The target is replication factor A protein 3 from Rhizopus, and the binder is an antibody Fv, with each chain numbered sequentially as shown.

Target sequence: MTDIPSGKLVLLRDLHKCRKGDTVRITGIWEVQEGFTGILSYEGIEVEVRMDYQADISLNGHLVQCIGEILEEPTFGILRINGRILRNVDMLDMELYEKVTDLVNKTLNQ

Starting design, the first incumbent: VH: EVQLVQSGAEVKKPGESLNISCKASGYSFTDYFIAWVRQLPGKGLEWMGIINPEKSATRYSPSFQGQVTISADKSISTAYLQWRSLKASDSAVYYCARRPPLHWGLDLWGRGTLVTVSS VL: QSVLTQPPSVSGAPGQRVTISCAGSSSSSVGRGSRYWYQQLPGTAPKLLIYGNDQRASGVPDRFSGSKSGTSASLAITGLQAEDEADYYCQSFDWSSNGQIVFGTGTKVTVL

Predicted structure:
Amino acid sequence: MTDIPSGKLVLLRDLHKCRKGDTVRITGIWEVQEGFTGILSYEGIEVEVRMDYQADISLNGHLVQCIGEILEEPTFGILRINGRILRNVDMLDMELYEKVTDLVNKTLNQ
Amino acid sequence: EVQLVQSGAEVKKPGESLNISCKASGYSFTDYFIAWVRQLPGKGLEWMGIINPEKSATRYSPSFQGQVTISADKSISTAYLQWRSLKASDSAVYYCARRPPLHWGLDLWGRGTLVTVSS
Amino acid sequence: QSVLTQPPSVSGAPGQRVTISCAGSSSSSVGRGSRYWYQQLPGTAPKLLIYGNDQRASGVPDRFSGSKSGTSASLAITGLQAEDEADYYCQSFDWSSNGQIVFGTGTKVTVL
Repeated sequence: MTDIPSGKLVLLRDLHKCRKGDTVRITGIWEVQEGFTGILSYEGIEVEVRMDYQADISLNGHLVQCIGEILEEPTFGILRINGRILRNVDMLDMELYEKVTDLVNKTLNQ
Repeated sequence: EVQLVQSGAEVKKPGESLNISCKASGYSFTDYFIAWVRQLPGKGLEWMGIINPEKSATRYSPSFQGQVTISADKSISTAYLQWRSLKASDSAVYYCARRPPLHWGLDLWGRGTLVTVSS
Repeated sequence: QSVLTQPPSVSGAPGQRVTISCAGSSSSSVGRGSRYWYQQLPGTAPKLLIYGNDQRASGVPDRFSGSKSGTSASLAITGLQAEDEADYYCQSFDWSSNGQIVFGTGTKVTVL
């Protein structure tokens, strides 16, 4: 299997199916919280993303794709990602993206 | 049927202990969190604390730290709220509620347990 | 302590639109958090209406809608009906304390 972007394409609603340490590519609306932490959300599903650096403030409120690693499930919070890359993907057609992601994941479910 | 079934109403005196229960059915108990919420007569909702049944880990609101004990028995899908020594000011309705791992909303509630503490 | 402030009461005639505000401090993580909304009919447990600011929970009619701008959020009820007479609570999460659920002060909706 050749996967050019690092990480599995995963919809936020399916992220609970992933395991600690998995590298994932996820997409949602980015909102900065505190420090290097932000929330990636889509249709009411939320994921906490912690970066090693201050994210570009211009990403706030935009559709963002994140590549990162699933941290151990937090004891009380929502799922947390150690984020490596954030980029604006406002041009992305989310409806099509969801369909493609579901198809890719069904094909890869051996 | 997906539900949380709480133990029945309690009438107690100050100083007595109490353990009320919240039994989950119709879903995987350890995939969700259980929160406890107090509602004093005629007042609003107050979050008391939350338990992660999978990890047996608890977190309390600062207002309730040391006042109650939250626990769970995952073999019978049941969460508990316990007092060592009740006060008259503990008279209230106590709700258990389920929190999914993917957001902060409480999407399933028990009917509540009325606790009356009077001398 | 962090507080989500709601008006104590709002009222409307049948068929009208009412809104309930839910304001958090701009300097607190509670104010920045997503909003959740609950309906509590008299003598019953709360029921989740809205999650993630604007997503309706299963079975909730379209006439309930949520929105958030900055640290201020709003629940709207359109086509007000007698059965909507209840207490309504907003909720957020306190990011600064590693996971506290915080309820708003509550709003009684009266249908005239």

Structures and outcomes alike came from computation on modelled interfaces; nothing here was measured at the bench.

### Mutant 1: heavy-chain 33 and 55, light-chain 36

The first mutant carried three substitutions: valine in place of heavy-chain Phe33 (CDR-H1), arginine in place of heavy-chain Lys55 (CDR-H2) and asparagine in place of light-chain Tyr36 (CDR-L1). Phe33 had lain against the target's Thr75 and Phe76. The Lys55 side chain had hydrogen-bonded to the backbone of the target's Glu73, and Tyr36 had only grazed Glu46.

Carrying these three, the binder was probably weaker than the incumbent, by prediction, so the starting design stayed. Arg55 kept the old hydrogen bond and added a salt bridge with Glu73, but Val33 reached only Phe76, and Asn36 held no steady contact. Valine's smaller side chain, covering less of the target, may have been part of the cost.

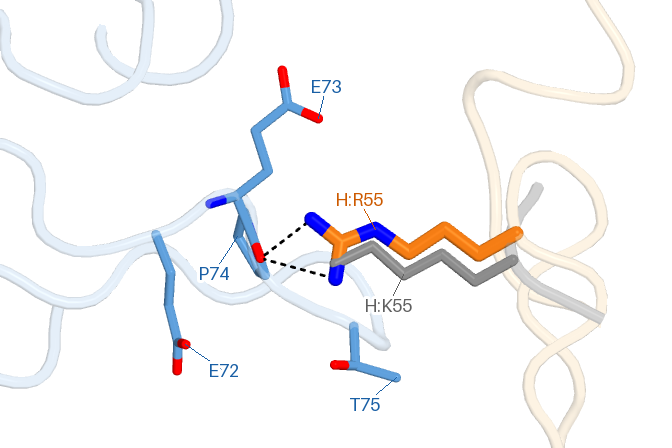
Arginine in place of heavy-chain Lys55, near target residues Glu72, Glu73, Pro74 and Thr75; the old side chain is gray, the new one orange and the target blue. Each close-up shows one of several predicted models, with close polar atoms joined by dashes; the text goes by what most predictions agree on, which may be fewer bonds.

### Mutant 2: heavy-chain 99 and 103, light-chain 95

Next came lysine in place of heavy-chain Arg99 and glutamate in place of heavy-chain His103, both in CDR-H3, with phenylalanine in place of light-chain Trp95 in CDR-L3. The Arg99 side chain had hydrogen-bonded to the backbone of Phe76 and Gly77 on the target. His103 had sat lightly by Gly44 and Ile78. Trp95 had covered Gln33, Ile39, Glu48 and Ile78, with a hydrogen bond to Gln33.

A quick pass on this trio: it seemed to hurt predicted binding, and the incumbent was kept. The whole pose shifted. Lys99 merely brushed Phe76, and Phe95 kept only Ile78 from the old set, plus a hydrogen bond from its own backbone to Arg80. Glu103 now sat near the target's Glu43, where two negative charges would be expected to repel.

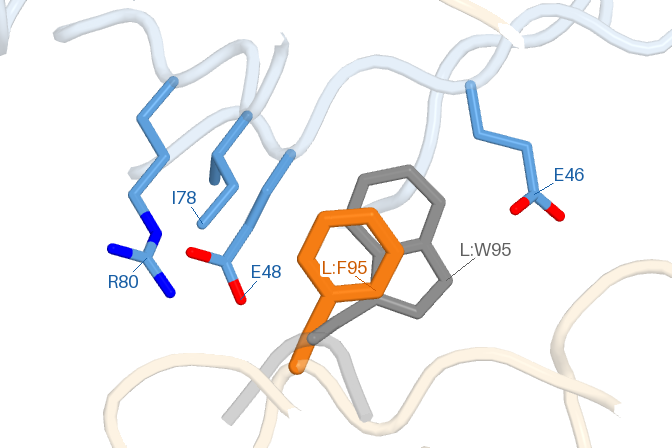
Phenylalanine in place of light-chain Trp95, with the old binder laid onto the new pose, near target residues Glu46, Glu48, Ile78 and Arg80.

### Mutant 3: heavy-chain 101 and 102, light-chain 32

This one had tryptophan in place of heavy-chain Pro101, arginine in place of heavy-chain Leu102 and histidine in place of light-chain Arg32. Pro101, in CDR-H3, had made only slight contact with Ile78 and Leu79. Its neighbor Leu102 had rested on the target's Ile45 and paired backbone to backbone with Glu46. Arg32, in CDR-L1, had formed a salt bridge with Glu34 and a side-chain hydrogen bond to the backbone of Gln33.

The three together probably made no difference to binding, as modelled, and were not carried forward. Trp101 spread over His16, Pro74, Thr75 and Gly77. Arg102 kept Ile45 but not the backbone pairing, and His32 touched Gln33 without the salt bridge. The broad new aromatic contact may have offset the lost charge pairing.

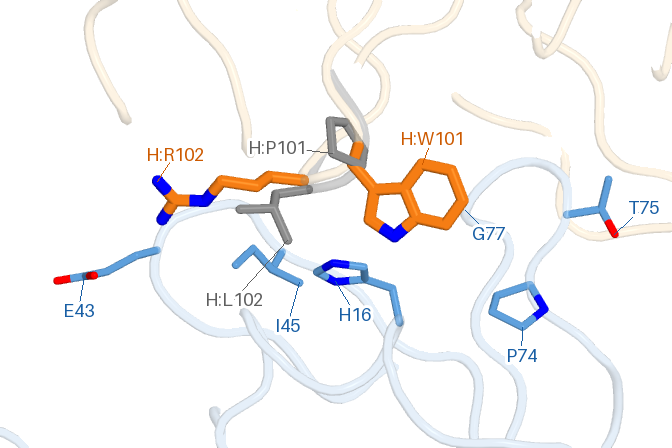
Arginine in place of heavy-chain Leu102 and tryptophan in place of heavy-chain Pro101, with the old binder laid onto the new pose, near target residues His16, Glu43, Ile45, Pro74, Thr75 and Gly77.

### Mutant 4: light-chain 96

A single substitution followed, arginine in place of light-chain Ser96 in CDR-L3. The serine had sat at the edge of the target's Glu34, hardly in contact.

It seemed that the arginine variant would bind about as strongly as the incumbent, by prediction, and the serine stayed. Arg96 did lie against Glu34, but no salt bridge formed. That may be why a favorable pairing of charges brought no visible gain.

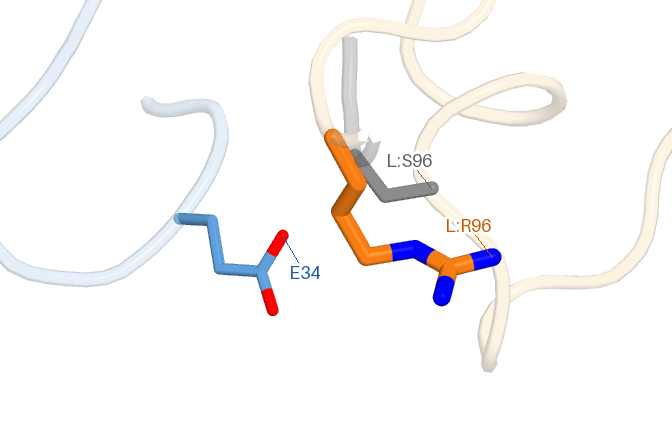
Arginine in place of light-chain Ser96, near target residue Glu34.

### Mutant 5: light-chain 32, 51 and 96

Here serine took the place of light-chain Arg32, glycine the place of light-chain Tyr51 and leucine the place of light-chain Ser96. Arg32 had its salt bridge with Glu34 and its hydrogen bond to the Gln33 backbone. Tyr51, a framework residue, had rested on the target's Gly44, and Ser96 had been close to Glu34.

With these substitutions, the binder appeared in the model to bind the target far less tightly, and the incumbent stood. The model could no longer place the binder with confidence, so there are no new contacts to trust. Losing a positive charge opposite Glu34 may have contributed, though the three effects can't be separated.

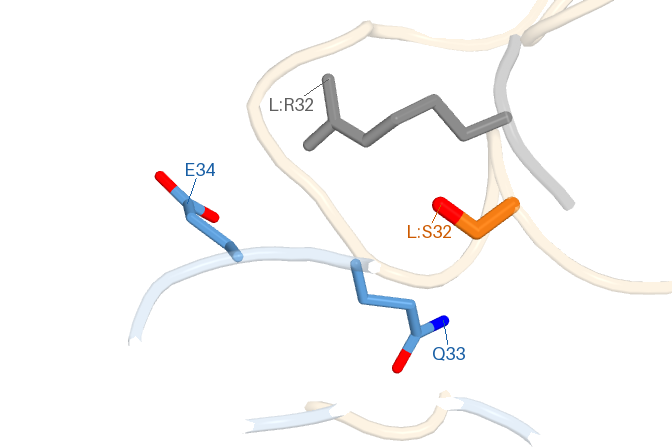
Serine in place of light-chain Arg32, near target residues Gln33 and Glu34.

### Mutant 6: light-chain 36

Tryptophan went in place of light-chain Tyr36, in CDR-L1. The tyrosine had made only slight contact with the target's Glu46.

Carrying Trp36, the binder was probably no different from the incumbent, as predicted, and tyrosine was retained. Trp36 sat lightly by Gly44 and Glu46. Around it, light-chain Trp95 gained a hydrogen bond to Glu46, while Arg32, Tyr51 and Gln55 each lost a contact. One aromatic had replaced another, and the nearby gains and losses may have canceled.

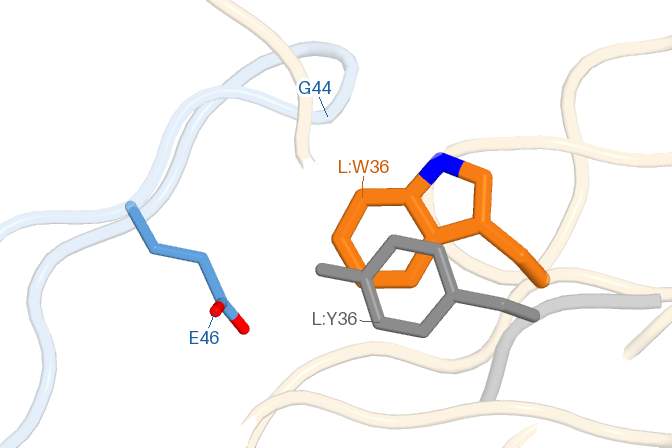
Tryptophan in place of light-chain Tyr36, near target residues Gly44 and Glu46.

### Mutant 7: light-chain 55

Lysine went in place of light-chain Gln55, in CDR-L2. The glutamine had lain against the target's Glu43.

A quick pass on this substitution: it seemed to help predicted binding, and the Lys55 design became the new incumbent. Lys55 still lay against Glu43, without a distinct salt bridge. Elsewhere, heavy-chain Trp104 gained a hydrogen bond to Glu46, and light-chain Trp95 reached Glu46 and Val47. A positive charge beside an acidic residue is a plausible source of the gain.

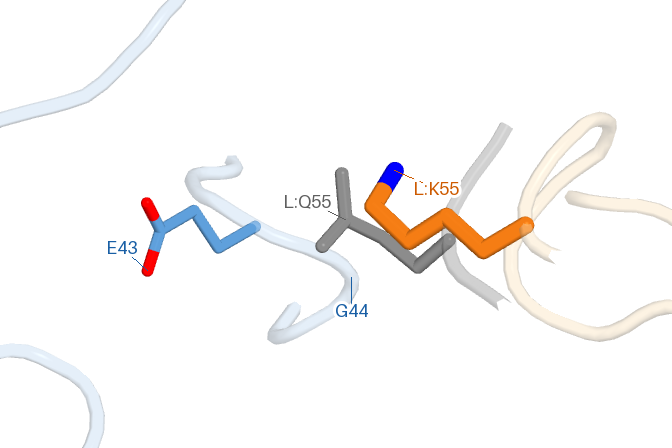
Lysine in place of light-chain Gln55, near target residues Glu43 and Gly44.

### Mutant 8: heavy-chain 57

Glycine went in place of heavy-chain Ala57, in CDR-H2. The alanine had rested on the target's Phe76.

The glycine probably impaired binding, according to the prediction, and alanine stayed. Gly57 was left with only a faint contact to Phe76, and light-chain Ser97 lost its backbone hydrogen bond to Arg80. Even one methyl group may matter against that phenylalanine.

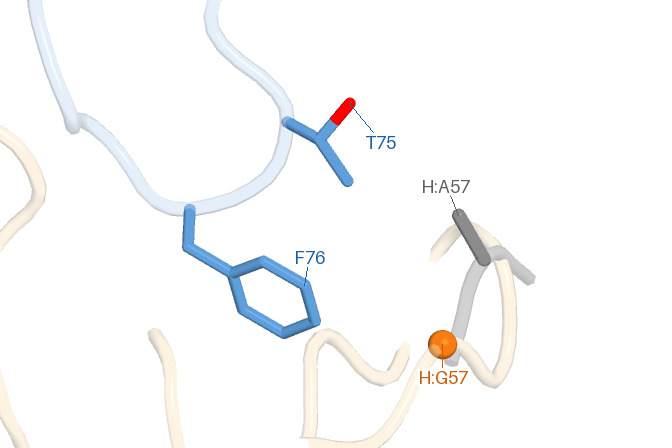
Glycine in place of heavy-chain Ala57, near target residues Thr75 and Phe76.

### Mutant 9: heavy-chain 52

Methionine went in place of heavy-chain Asn52, also in CDR-H2. The asparagine side chain had hydrogen-bonded to the backbone of Thr75 and touched Phe76.

It seemed that the methionine variant would bind less strongly than the incumbent, by prediction, so asparagine was kept. Met52 touched both Thr75 and Phe76 but made no hydrogen bond. A greasy side chain may be a poor stand-in for a polar one at this spot.

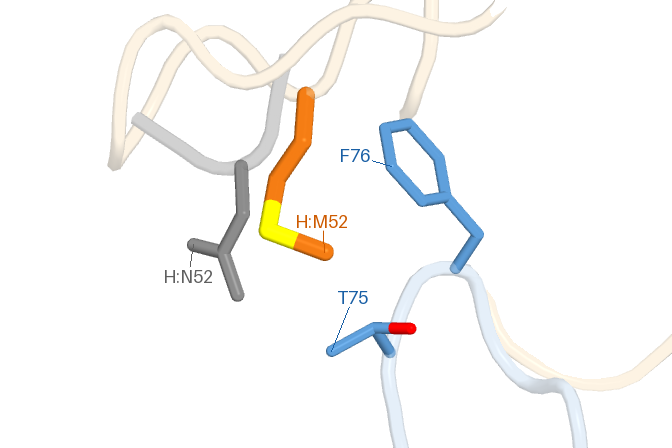
Methionine in place of heavy-chain Asn52, near target residues Thr75 and Phe76.

### Mutant 10: light-chain 34

Arginine went in place of light-chain Ser34, in CDR-L1. The serine had made a hydrogen bond to the target's Glu46.

With Arg34, the binder appeared in the model to bind the target far less tightly, and serine was kept. No trustworthy placement of the binder emerged. Arginine's charge should suit Glu46, so its much greater bulk is the likelier problem.

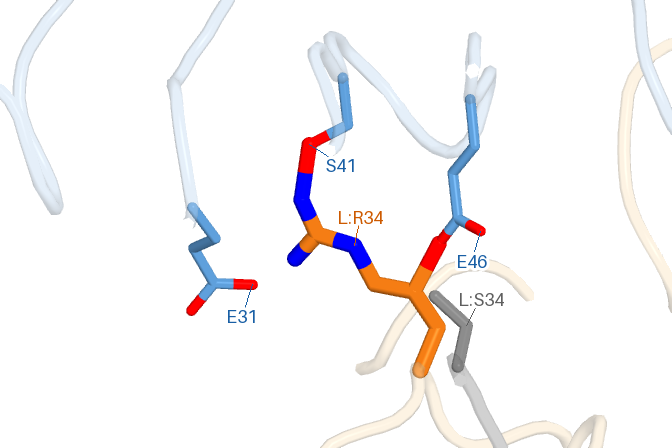
Arginine in place of light-chain Ser34, near target residues Glu31, Ser41 and Glu46.

### Mutant 11: heavy-chain 52 and 104, light-chain 34

Two of those positions returned, with aspartate in place of heavy-chain Asn52 and aspartate in place of light-chain Ser34, alongside phenylalanine in place of heavy-chain Trp104 in CDR-H3. Asn52 and Ser34 had their hydrogen bonds to Thr75 and Glu46. Trp104 had covered Gly77 and Ile78 and hydrogen-bonded to Glu46.

Carrying all three, the binder was probably stronger than the incumbent, as predicted, and this mutant took its place. Asp52 touched Phe76 without the old hydrogen bond, and Phe104 lay against Glu46. Asp34 hydrogen-bonded to Glu46 through its backbone, despite the like charges sitting close. These contacts don't explain the gain, and no single substitution can claim it.

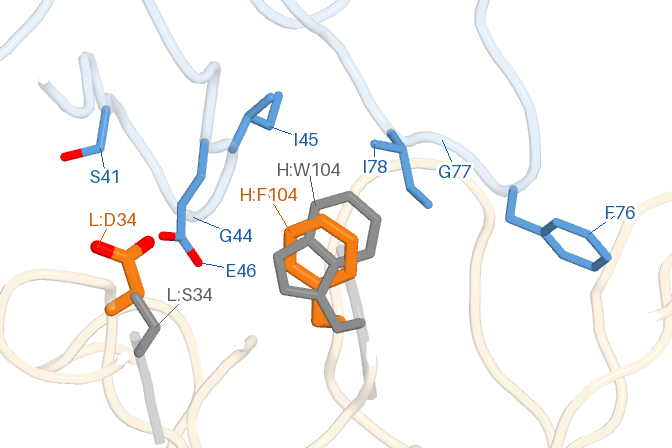
Phenylalanine in place of heavy-chain Trp104 and aspartate in place of light-chain Ser34, near target residues Ser41, Gly44, Ile45, Glu46, Phe76, Gly77 and Ile78.

### Mutant 12: heavy-chain 101, light-chain 30 and 101

Leucine went in place of heavy-chain Pro101, alanine in place of light-chain Val30 and tryptophan in place of light-chain Ile101. Pro101 had only skimmed Gly77. Val30, in CDR-L1, and Ile101, in CDR-L3, had held no steady contact with the target.

A quick pass on the trio: it seemed neutral for predicted binding, and the incumbent remained. Leu101 settled on His16, but neighboring Leu102 let go of that same residue. Ala30 and Trp101 stayed out of steady contact. One greasy contact had probably just replaced another.

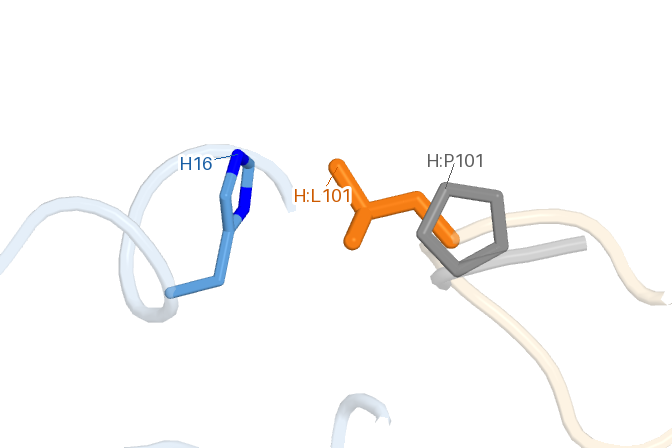
Leucine in place of heavy-chain Pro101, near target residue His16.

### Mutant 13: heavy-chain 99 and 102, light-chain 101

Tryptophan in place of light-chain Ile101 came back, now with glutamine in place of heavy-chain Arg99 and asparagine in place of heavy-chain Leu102. Arg99 had hydrogen-bonded to the backbone of Phe76. Leu102 had covered Arg13, His16 and Ile45, and Ile101 had remained out of steady contact.

Together they probably improved binding, by prediction, and this mutant became the incumbent. The Gln99 side chain kept the hydrogen bond to Phe76's backbone, and that of Asn102 made a new one to the backbone of Arg13. Trp101 now lay on Phe76 and Ile78. The added polar and aromatic contacts may both have helped, but their shares are unknown.

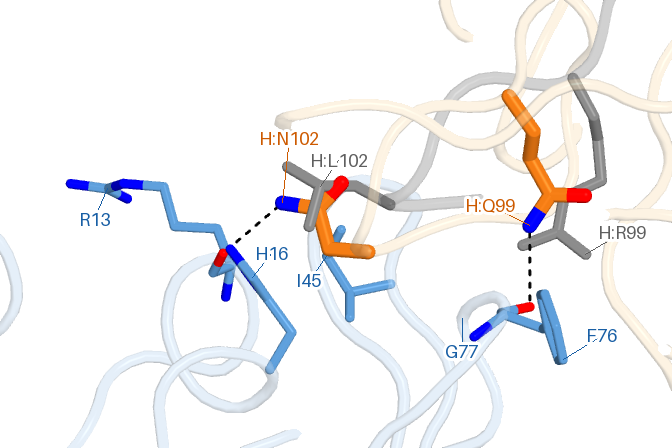
Asparagine in place of heavy-chain Leu102 and glutamine in place of heavy-chain Arg99, near target residues Arg13, His16, Ile45, Phe76 and Gly77.

### Mutant 14: heavy-chain 57, light-chain 51 and 97

Proline went in place of heavy-chain Ala57, phenylalanine in place of light-chain Tyr51 and glycine in place of light-chain Ser97. All three old residues had been marginal: Ala57 by Phe76, Tyr51 by Glu43 and Gly44, and Ser97, in CDR-L3, by Arg80.

It seemed that this variant would bind about as strongly as the incumbent, by prediction, so nothing was carried forward. Pro57 lay more fully on Phe76, Phe51 stayed marginal, and Gly97 made a backbone hydrogen bond to Arg80. These contacts don't explain why no gain appeared.

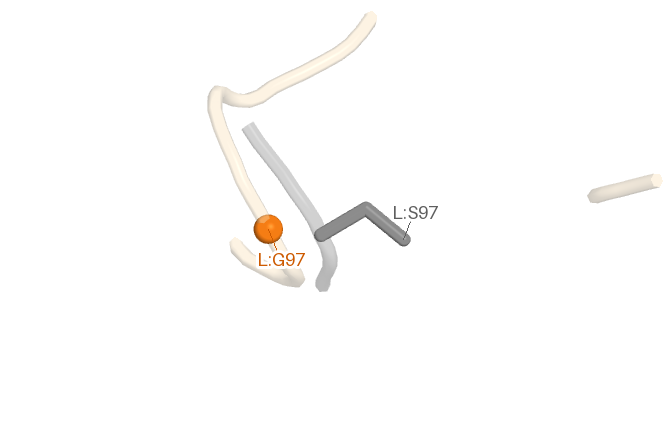
Glycine in place of light-chain Ser97, with no target residue close enough to be drawn.

### Mutant 15: light-chain 32, 34 and 95

Tryptophan went in place of light-chain Arg32, arginine in place of light-chain Asp34 and arginine in place of light-chain Trp95. Arg32 had rested on Gln33, and Asp34 had held Glu46 through its backbone. Trp95 had spread across Ile39, Glu46, Glu48, Ile78, Leu79 and Arg80, with a hydrogen bond to Glu46.

With these substitutions, the binder appeared in the model to bind the target less tightly, and the incumbent stayed. Arg34 formed salt bridges with Glu31 and Glu46, and Arg95 with Glu46 and Glu48. Yet Arg95 kept only Ile39 of the greasy surface and sat near the like-charged Arg80. The new charge pairs may not have repaid the lost aromatic cover.

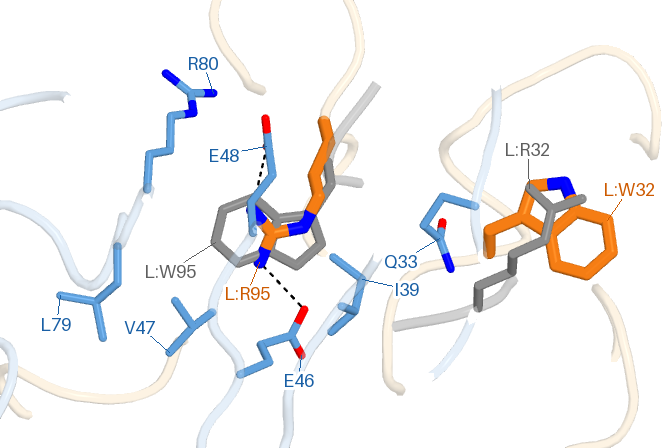
Arginine in place of light-chain Trp95 and tryptophan in place of light-chain Arg32, near target residues Gln33, Ile39, Glu46, Val47, Glu48, Leu79 and Arg80.

### Mutant 16: heavy-chain 52 and 104, light-chain 98

Leucine went in place of heavy-chain Asp52, tyrosine in place of heavy-chain Phe104 and glycine in place of light-chain Asn98. Asp52 had touched Phe76, Phe104 had lain on Gly77 and Ile78, and Asn98, in CDR-L3, had sat near Arg80.

Carrying these, the binder was probably far weaker than the incumbent, by prediction, and was set aside. Leu52 still touched Phe76. Tyr104 hydrogen-bonded to the backbone of Gly77 but lost Ile78, and Gly98 stayed marginal. Light-chain Arg32 and Lys68 even gained salt bridges, with Glu34 and Glu31, so the contacts don't account for so large a drop.

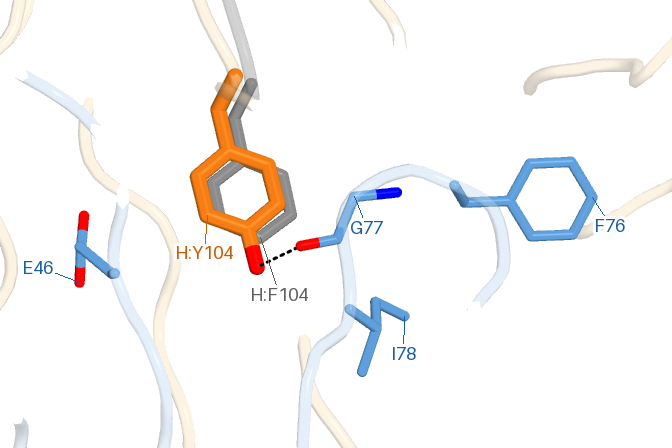
Tyrosine in place of heavy-chain Phe104, near target residues Glu46, Phe76, Gly77 and Ile78.

### What this target wants from a binder

The overall best was mutant 13, predicted to be far better than the starting design.

Final sequence: VH: EVQLVQSGAEVKKPGESLNISCKASGYSFTDYFIAWVRQLPGKGLEWMGIIDPEKSATRYSPSFQGQVTISADKSISTAYLQWRSLKASDSAVYYCARQPPNHFGLDLWGRGTLVTVSS VL: QSVLTQPPSVSGAPGQRVTISCAGSSSSSVGRGDRYWYQQLPGTAPKLLIYGNDKRASGVPDRFSGSKSGTSASLAITGLQAEDEADYYCQSFDWSSNGQWVFGTGTKVTVL

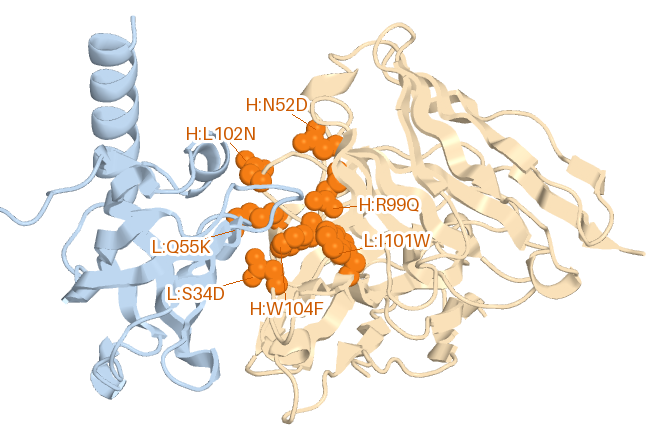
The whole final complex, with the target pale blue, the binder pale orange and the side chains that differ from the start shown as orange spheres.

The predictions favor covering the target's Phe76 and Ile78. Heavy-chain Phe33, Ile50 and Arg59 all touch Phe76, as does light-chain Trp101, which also reaches Ile78. At heavy-chain 57, alanine was preferred to glycine, and proline was tolerated in company. Light-chain 95 favors a broad aromatic: both mutants that lost its tryptophan fared worse, though never through that change alone. Heavy-chain 104 seems to suit tryptophan or phenylalanine, while tyrosine appeared only in a poor trio.

Polar side chains are favored at three heavy-chain positions. At 52, methionine alone hurt, and leucine came in a failing group, while aspartate came in a successful one. Glutamine at 99 and asparagine at 102 hydrogen-bond to target backbone, but they arrived together.

The light chain faces many glutamates. Lysine at 55, beside Glu43, is the clearest lesson, since it was tested alone. Arginine at 32 is a sensible choice to keep, though histidine was tolerated in one group. Charge was no guarantee elsewhere: arginine at 96 was neutral, and at 34 it was badly predicted alone. Aspartate at 34 belongs to the best design, for reasons the contacts leave open.

The predictions advise against trimming contacts with Phe76, trading light-chain Trp95 for charge, placing greasy residues at heavy-chain 52, or forcing bulk into light-chain 34.